Scientist: How does a binder grip a surface crowded with lysines and arginines, whose long side chains are greasy along the stem and positively charged at the tip? That is the problem posed by this site on a DUF2250 domain-containing protein from Desulfurococcales.

The target sequence is: MPKAPTLDEVDIKILKAISEAEAEITCKEISEKTGINVRKIAAKMRKLTKMGLVERIEKGKYKITEEGKAKVS

The starting nanobody is: QVQLVESGGGLVQSGDSLRLSCTASGRIADRYALGWYRQAPGKRRELVADIYNPRDIIYADSVKGRFTISRDNTKDTVYLQMNSLKPEDTAVYYCNALDVDTLEEYWGKGTQVTVSS

In silico complex, binder last:
Amino acid sequence: MPKAPTLDEVDIKILKAISEAEAEITCKEISEKTGINVRKIAAKMRKLTKMGLVERIEKGKYKITEEGKAKVS
Amino acid sequence: QVQLVESGGGLVQSGDSLRLSCTASGRIADRYALGWYRQAPGKRRELVADIYNPRDIIYADSVKGRFTISRDNTKDTVYLQMNSLKPEDTAVYYCNALDVDTLEEYWGKGTQVTVSS
Repeated sequence: MPKAPTLDEVDIKILKAISEAEAEITCKEISEKTGINVRKIAAKMRKLTKMGLVERIEKGKYKITEEGKAKVS
Repeated sequence: QVQLVESGGGLVQSGDSLRLSCTASGRIADRYALGWYRQAPGKRRELVADIYNPRDIIYADSVKGRFTISRDNTKDTVYLQMNSLKPEDTAVYYCNALDVDTLEEYWGKGTQVTVSS
């Protein structure tokens, strides 16, 4: 049976960091803000983007979506 | 596109040291996180070490204190110094580069490390 995607504590921490930026943010900047290893952030960003919680604006730059904001409000 | 070529593997005895090298086909400055993975027969591929910059380095618990990852961007090369090798370290070791902008990953073909008791 396929598992439904769920958000863990790391996912929430990343979403909060992106939301607090109030602008475009890079994986490098998220890593600096959260202390989370950049490779782990990359894996989570793939998941969060597929879920529609984060939007890739251009190469390397991400922005939180309205759905993503709802998850951390 | 990035091509990665590993070298330095071989057969050694328990307690020996080996140094793995992985050279990239292009400039790999701070755009890439570089890592070493390994896969033993019948096991899943596992992260051994990752380096993005000097303050963003991770090691698997099983290799902490014995292995050291480093990178030389002037040579487009990442190294894995493996000290105090154990038979449990026997695996194919793979180099990996993660483009932190595009999130694309690139893999080397692997190099065999065999540690006899």

Colleague: Acids can pair with the tips, and hydrophobic groups can lie along the stems. The target offers Lys28, Val38, Arg39, Ala42 and Arg46 on helices, Asn37, Lys59 and Gly60 in loops, and Tyr62 on a strand. Numbering is sequential along each chain, without an antibody scheme. Every structure and effect here comes from a computed model of the complex, not from measurement.

Scientist: The first trial is L103D, in the binder's CDR3. What happens?

Colleague: Predicted affinity is about the same. Leucine rests against the target's Ala42 and Arg46, with a backbone hydrogen bond to Arg46; aspartate instead bonds to the target's Tyr62. Nearby, the binder's Glu104 gains a salt bridge to target Lys59, while the binder's Asp101 loses its hold on that loop. Gains and losses seem to cancel, and the starting design stays.

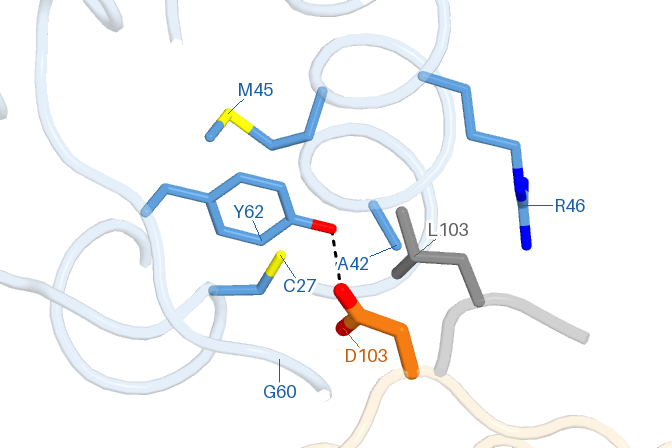
L103D is shown near target Ala42, Arg46 and Tyr62, with the old side chain gray, the new one orange and target residues blue. These views use one predicted model apiece and draw its polar contacts as dashes; the text follows the consensus of the predictions, so the two can differ.

Scientist: What about Y52R and D56T in CDR2, with N96D in CDR3?

Colleague: Predicted affinity is far lower, and no reliable complex emerges. In the starting design, Tyr52 lies against the target's Lys28 and Val38, Asp56 hydrogen-bonds to its Asn37 and Val38 backbone, and Asn96 bonds to its Arg39. All three change at once, so the blame cannot be assigned.

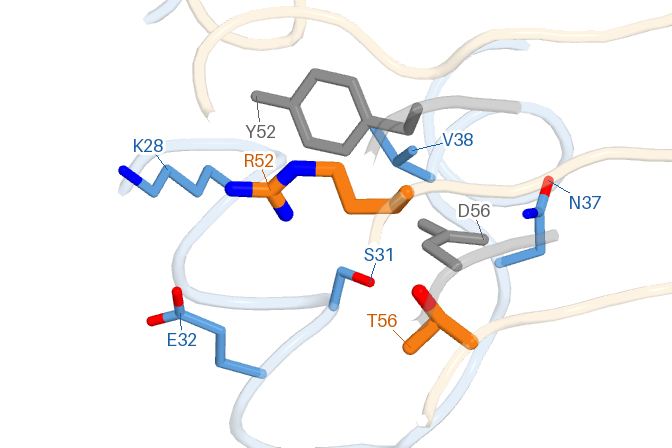
Y52R and D56T are shown with target Lys28, Asn37 and Val38.

Scientist: And N96H by itself?

Colleague: That gives lower predicted affinity. Histidine keeps the hydrogen bond to the target's Arg39, but the binder's Glu105 loses its salt bridge to that arginine. The bulkier ring may disturb how the arginine sits among its partners. Asn96 stays.

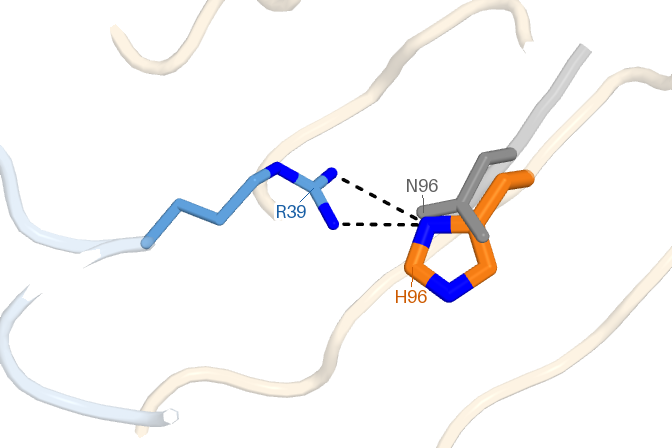
N96H is shown beside target Arg39.

Scientist: How does I58K, in CDR2, fare?

Colleague: Predicted affinity is higher, making this the best design so far. Isoleucine sits against the target's Asn37, whereas lysine only grazes it, so the contacts do not explain the gain.

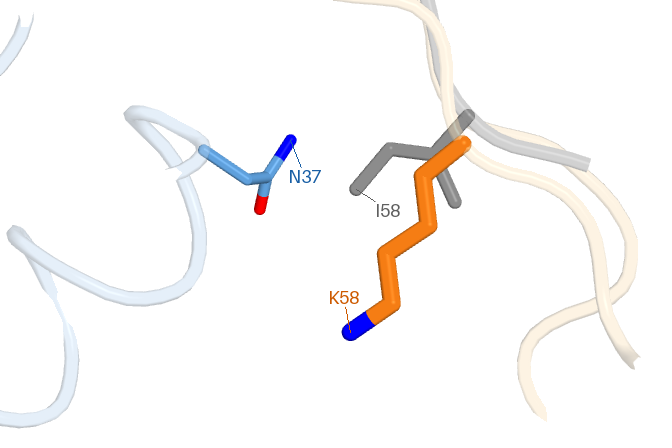
I58K is shown beside target Asn37.

Scientist: On that design, what do Y52L, D101Q and L103D do together?

Colleague: They leave predicted affinity much lower, with no trustworthy binding geometry. The binder's Asp101 in CDR3 meets the target's Gly60 backbone to backbone, a bond glutamine could in principle keep, and L103D was neutral earlier. That casts suspicion on losing the Tyr52 ring, though this trial does not isolate it.

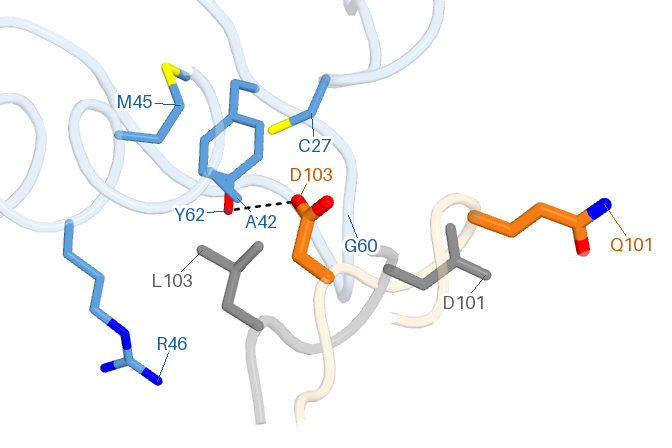
L103D and D101Q are shown with target Arg46, Gly60 and Tyr62.

Scientist: Then what does Y52V do alone?

Colleague: Predicted affinity is far lower, and the model cannot place the binder with confidence. Valine is hydrophobic but short, and probably cannot cover the target's Lys28 and Val38 as the broad tyrosine ring does.

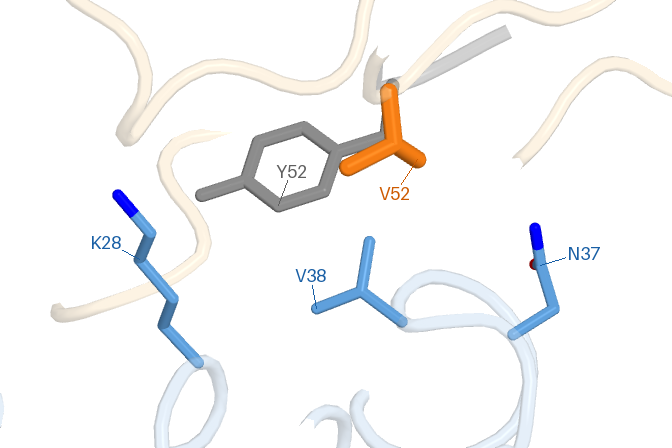
Y52V is shown with target Lys28, Asn37 and Val38.

Scientist: And the longer side chain of Y52K?

Colleague: Again predicted affinity is much lower, without a dependable complex. Lysine has reach but no flat face, and it would bring positive charge toward the target's Lys28. Both single substitutions suggest that the ring's shape matters, so Tyr52 remains.

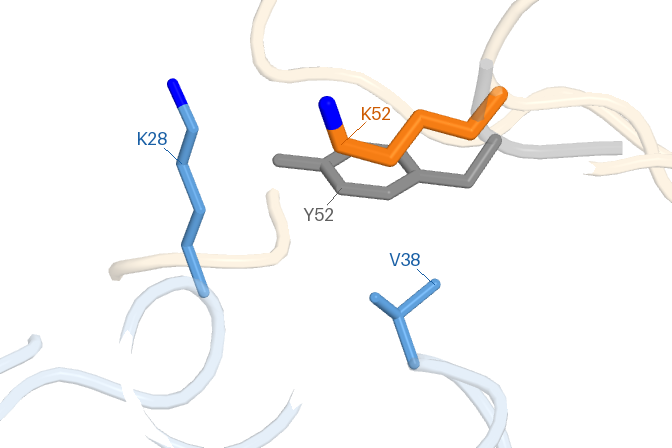
Y52K is shown with target Lys28 and Val38.

Scientist: What comes of K58L in CDR2, with L103D and E105Y in CDR3?

Colleague: Predicted affinity is far higher, and this becomes the best design so far. Leu58 restores close contact with the target's Asn37. Asp103 nestles against the target's Cys27 and Tyr62, hydrogen-bonding to Tyr62 and keeping the backbone bond to Arg46. Tyr105 gives up glutamate's salt bridge to target Arg39, but lies along Arg46 and bonds to it, a pairing that suits both stem and tip.

Elsewhere, the binder's framework Leu47 and its Asn96 backbone engage target Arg39, and its Glu104 pairs with target Lys59, although its Asp101 loses the bond to Gly60. No single substitution can take the credit.

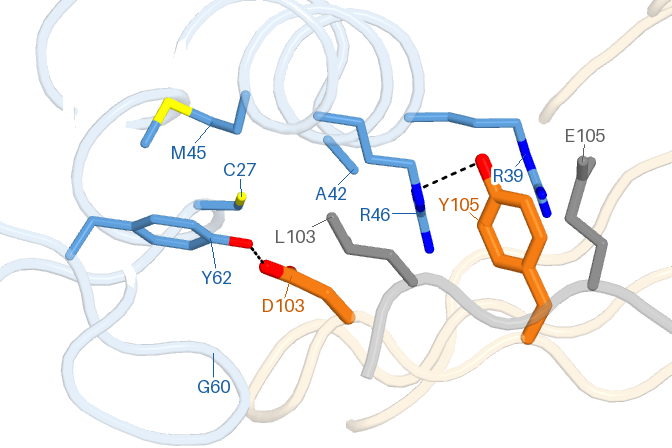
L103D and E105Y are shown with target Cys27, Arg39, Arg46 and Tyr62.

Scientist: What does D103G do to that design?

Colleague: It makes predicted affinity much lower. Glycine retains the backbone bond to the target's Arg46 but loses the contacts with Cys27 and Tyr62, and may loosen the loop. Since leucine and aspartate performed alike earlier, having a side chain to fill this spot may matter more than its charge. Asp103 stays.

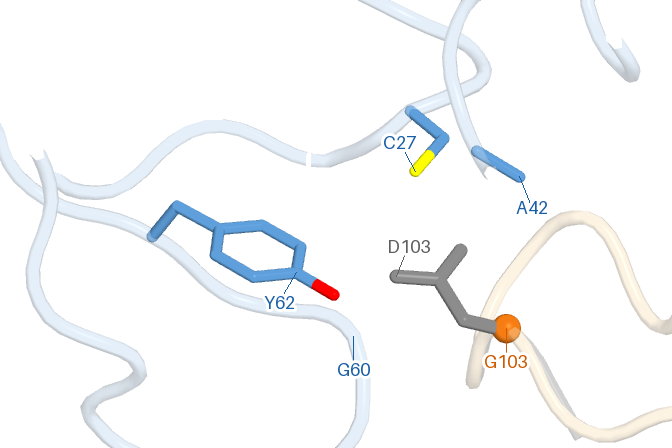
D103G is shown with target Cys27, Ala42 and Tyr62.

Scientist: How about D50P and Y52F in CDR2, with L98Y in CDR3?

Colleague: Predicted affinity is far lower, and the binder's placement becomes uncertain. Proline cannot supply Asp50's salt bridge to the target's Arg39 or its hydrogen bond to Asn37. Tyrosine may be too large where Leu98 fits against target Arg39 and Ala42. With those changes alongside, we cannot tell whether phenylalanine would serve at binder position 52.

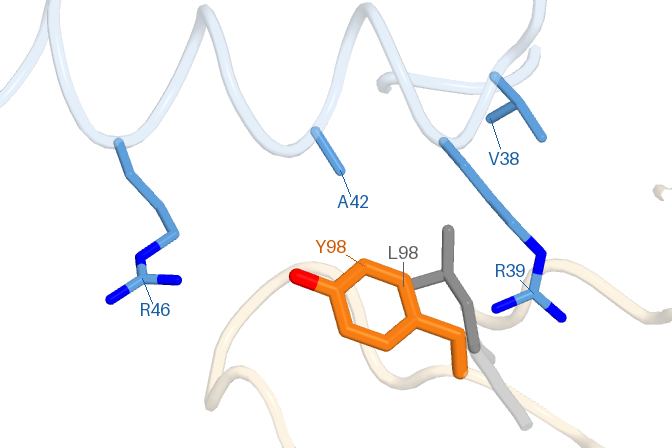
L98Y is shown with target Val38, Arg39, Ala42 and Arg46.

Scientist: What is the effect of A33Y, in CDR1?

Colleague: Much lower predicted affinity, with no credible docked arrangement. Ala33 hydrogen-bonds to the target's Arg39 through its backbone. Tyrosine has the same backbone, so the likely trouble is a large ring where there is room for little more than a methyl group.

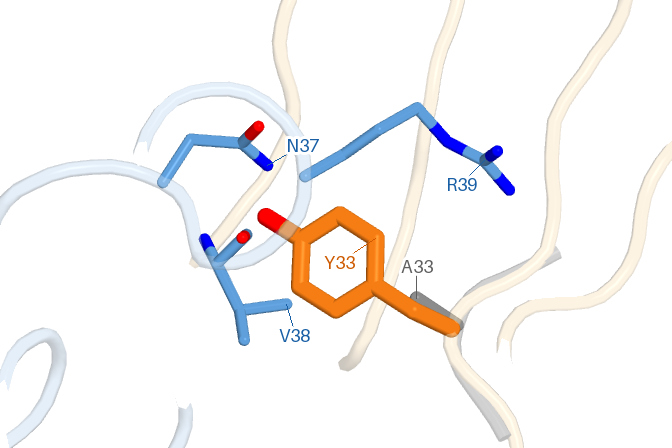
A33Y is laid onto the earlier design's pose, with target Asn37, Val38 and Arg39.

Scientist: Suppose the trial combines D50E, V100L and D103E?

Colleague: Predicted affinity is far lower, and the model settles on no convincing complex. Asp50 serves the target's Asn37 and Arg39, Val100 in CDR3 touches its Lys28 and Val38, and Asp103 bonds to its Tyr62. Each substitution keeps the chemical class but adds a carbon, which suggests that fit is tight at one or more of these positions.

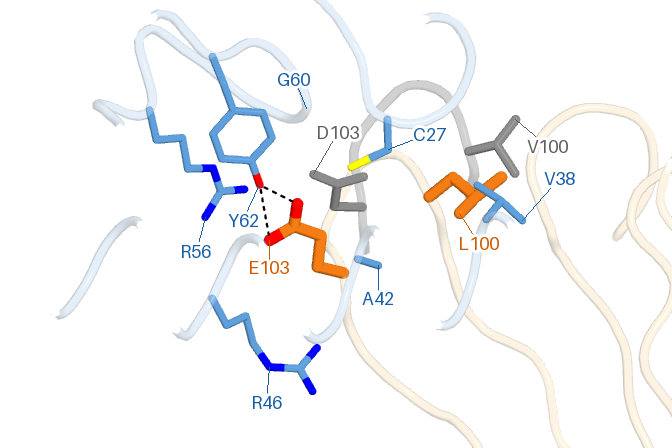
D103E and V100L are shown with target Cys27, Val38, Arg46 and Tyr62.

Scientist: What does an acid do in CDR2, with L58E?

Colleague: Predicted affinity is lower, so leucine stays. Both side chains lie against the target's Asn37, and the contacts show no clear cause. Possibly another negative charge is unwelcome near the binder's Asp50 and Asp56, which would also fit lysine's earlier gain.

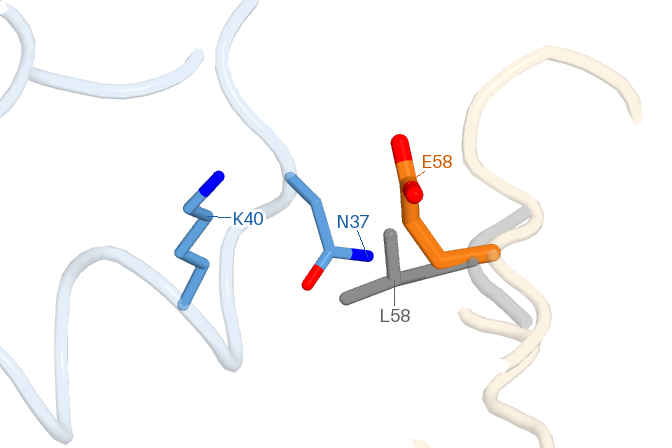
L58E is shown with target Asn37 and Lys40.

Scientist: And L34I in CDR1, with V100I and D101K in CDR3?

Colleague: With these, predicted affinity is higher, and all three pass into the best design so far. Ile100 meets the target's Lys28 and Val38 as valine did, perhaps filling the space better while keeping its branch near the backbone. Binder position 34 only brushes target Arg39, and position 101 only brushes Lys59 and Gly60, before and after. The contacts do not reveal which substitution helps.

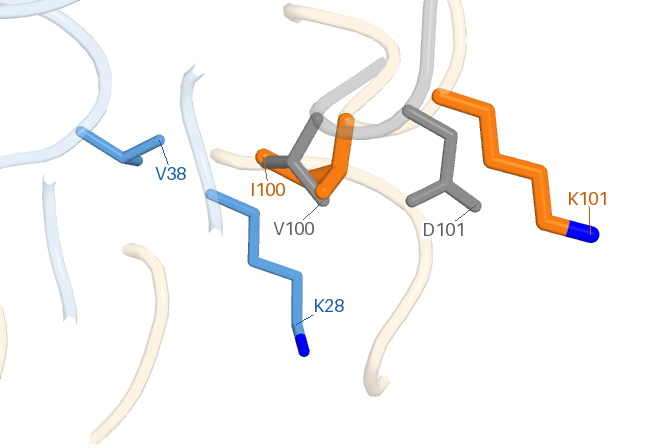
V100I and D101K are shown with target Lys28 and Val38.

Scientist: How does L98P, in CDR3, turn out?

Colleague: Predicted affinity is much lower, with no reliable placement of the binder. Leu98 provides a hydrophobic surface for the target's Arg39 and Ala42. Proline has less reach and constrains the backbone, and either could undo that fit.

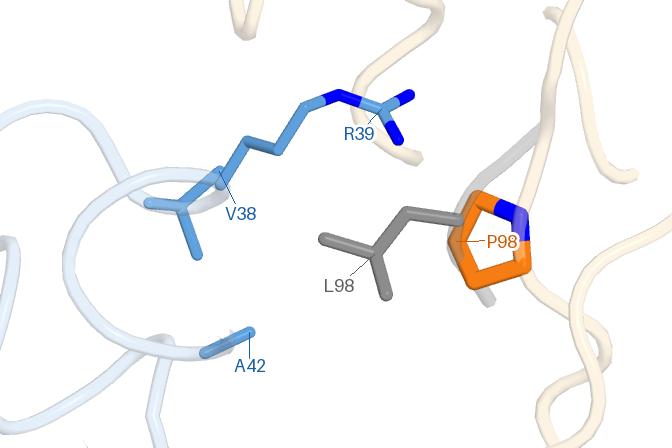
L98P is laid onto the earlier design's pose, with target Val38, Arg39 and Ala42.

Scientist: What about D50N, D56N and D103L together?

Colleague: They give far lower predicted affinity and an unresolved binding mode. Asparagine can still hydrogen-bond, but cannot replace Asp50's salt bridge to the target's Arg39, and leucine cannot bond to its Tyr62. Removing three acids opposite a basic surface is plausibly costly, though their separate shares are unknown.

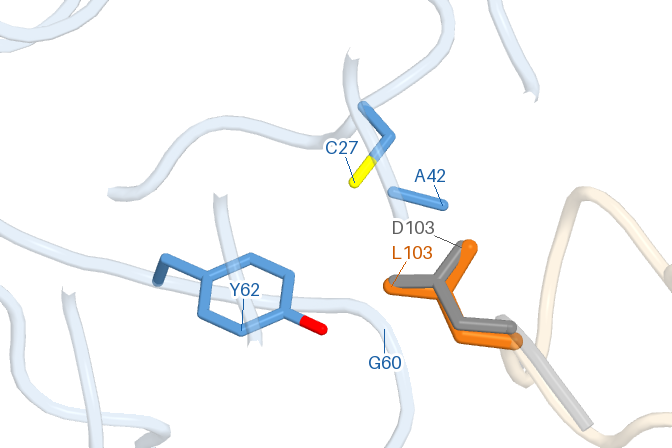
D103L is laid onto the earlier design's pose, with target Cys27, Ala42 and Tyr62.

Scientist: And D56Q alone, in CDR2?

Colleague: Predicted affinity is lower. Glutamine keeps the bond to the target's Val38 backbone and reaches its Ser31, but abandons its Asn37. The binder's Asp50 also loses its bond to Asn37, and framework Tyr37 and Leu47 no longer press against target Arg39. The binder's Leu58 gains contact with target Lys40, apparently too little to compensate. The shorter aspartate seems to keep this network aligned, and it stays.

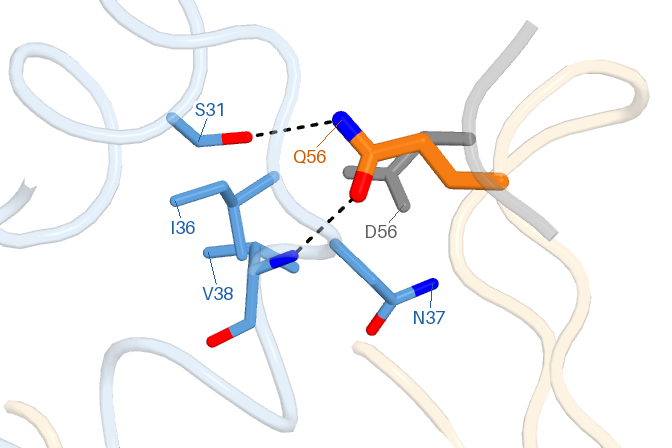
D56Q is shown with target Ser31, Asn37 and Val38.

Scientist: What happens with D50S, Y52H and D56S, all in CDR2?

Colleague: Predicted affinity is far lower, and no dependable complex forms in the model. The serines are uncharged and may fall short of the target's Asn37 and Arg39, while histidine offers its Lys28 and Val38 a smaller, more polar ring. Any of these could contribute.

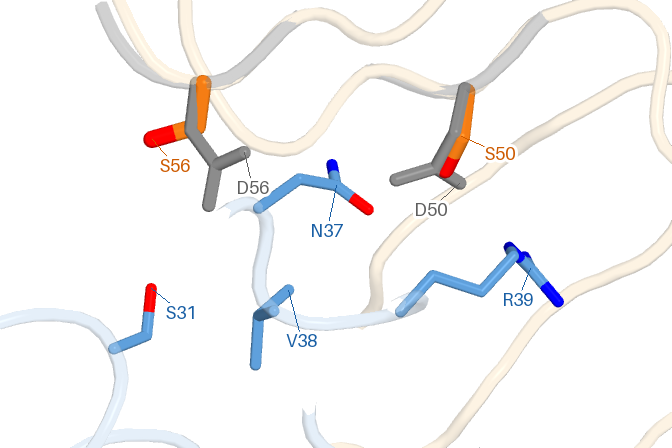
D56S and D50S are laid onto the earlier design's pose, with target Asn37, Val38 and Arg39.

Scientist: And N96W, in CDR3?

Colleague: Here predicted affinity is much lower, with the binder's position left in doubt. Asn96 bonds to the target's Arg39 through both side chain and backbone. Tryptophan can stack on arginine when there is room, but this result and the milder loss with histidine suggest a cramped spot.

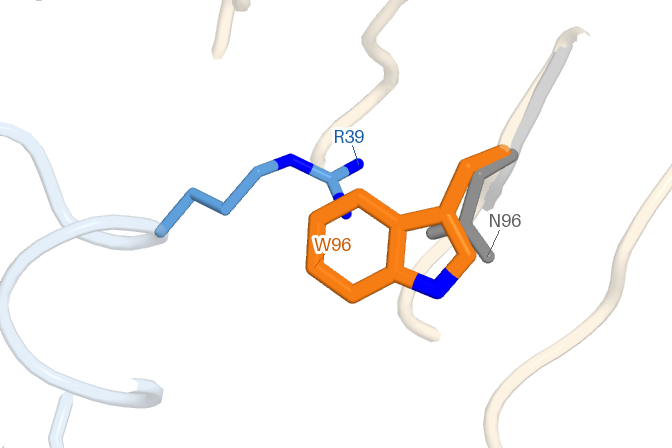
N96W is laid onto the earlier design's pose, beside target Arg39.

Scientist: Which design comes out best overall?

Colleague: The one carrying L34I, I58L, V100I, D101K, L103D and E105Y relative to the start. Its predicted affinity is far higher, and its interface is modelled with confidence.

Its sequence is: QVQLVESGGGLVQSGDSLRLSCTASGRIADRYAIGWYRQAPGKRRELVADIYNPRDILYADSVKGRFTISRDNTKDTVYLQMNSLKPEDTAVYYCNALDIKTDEYYWGKGTQVTVSS

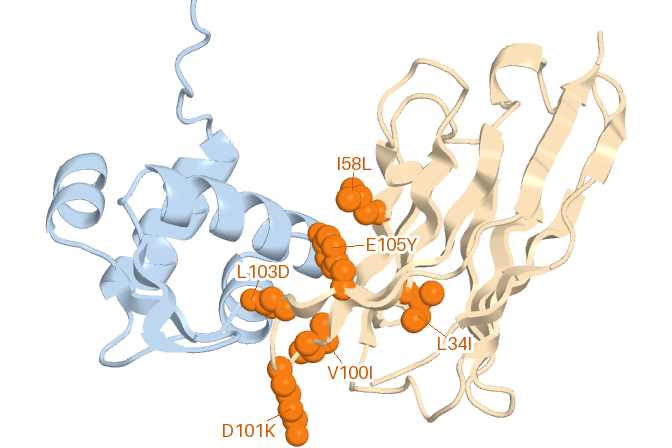
The whole final complex has the target in pale blue, the binder in pale orange and the side chains that differ from the start as orange spheres.

Scientist: So what does this target want from a binder?

Colleague: The predictions favor a close-fitting cradle for the target's Arg39: an acid at binder position 50, a small Ala33, a compact polar Asn96 and a hydrophobic Leu98, backed by framework Tyr37 and Leu47. They favor Tyr52 and a branched Ile100 against the target's Lys28 and Val38, with a short Asp56 and a nonacidic residue at binder position 58 beside its Asn37. In CDR3, the favored combination has Asp103 against the target's Cys27 and Tyr62, Glu104 paired with its Lys59, and Tyr105 along its Arg46.

The changes they disfavor are bulk at binder positions 33 and 96, valine or lysine at 52, glutamine at 56, glutamate at 58, proline at 98, glycine at 103, and removing several interface acids together. Even on this basic surface, negative charge appears to help only where it has a well-placed partner.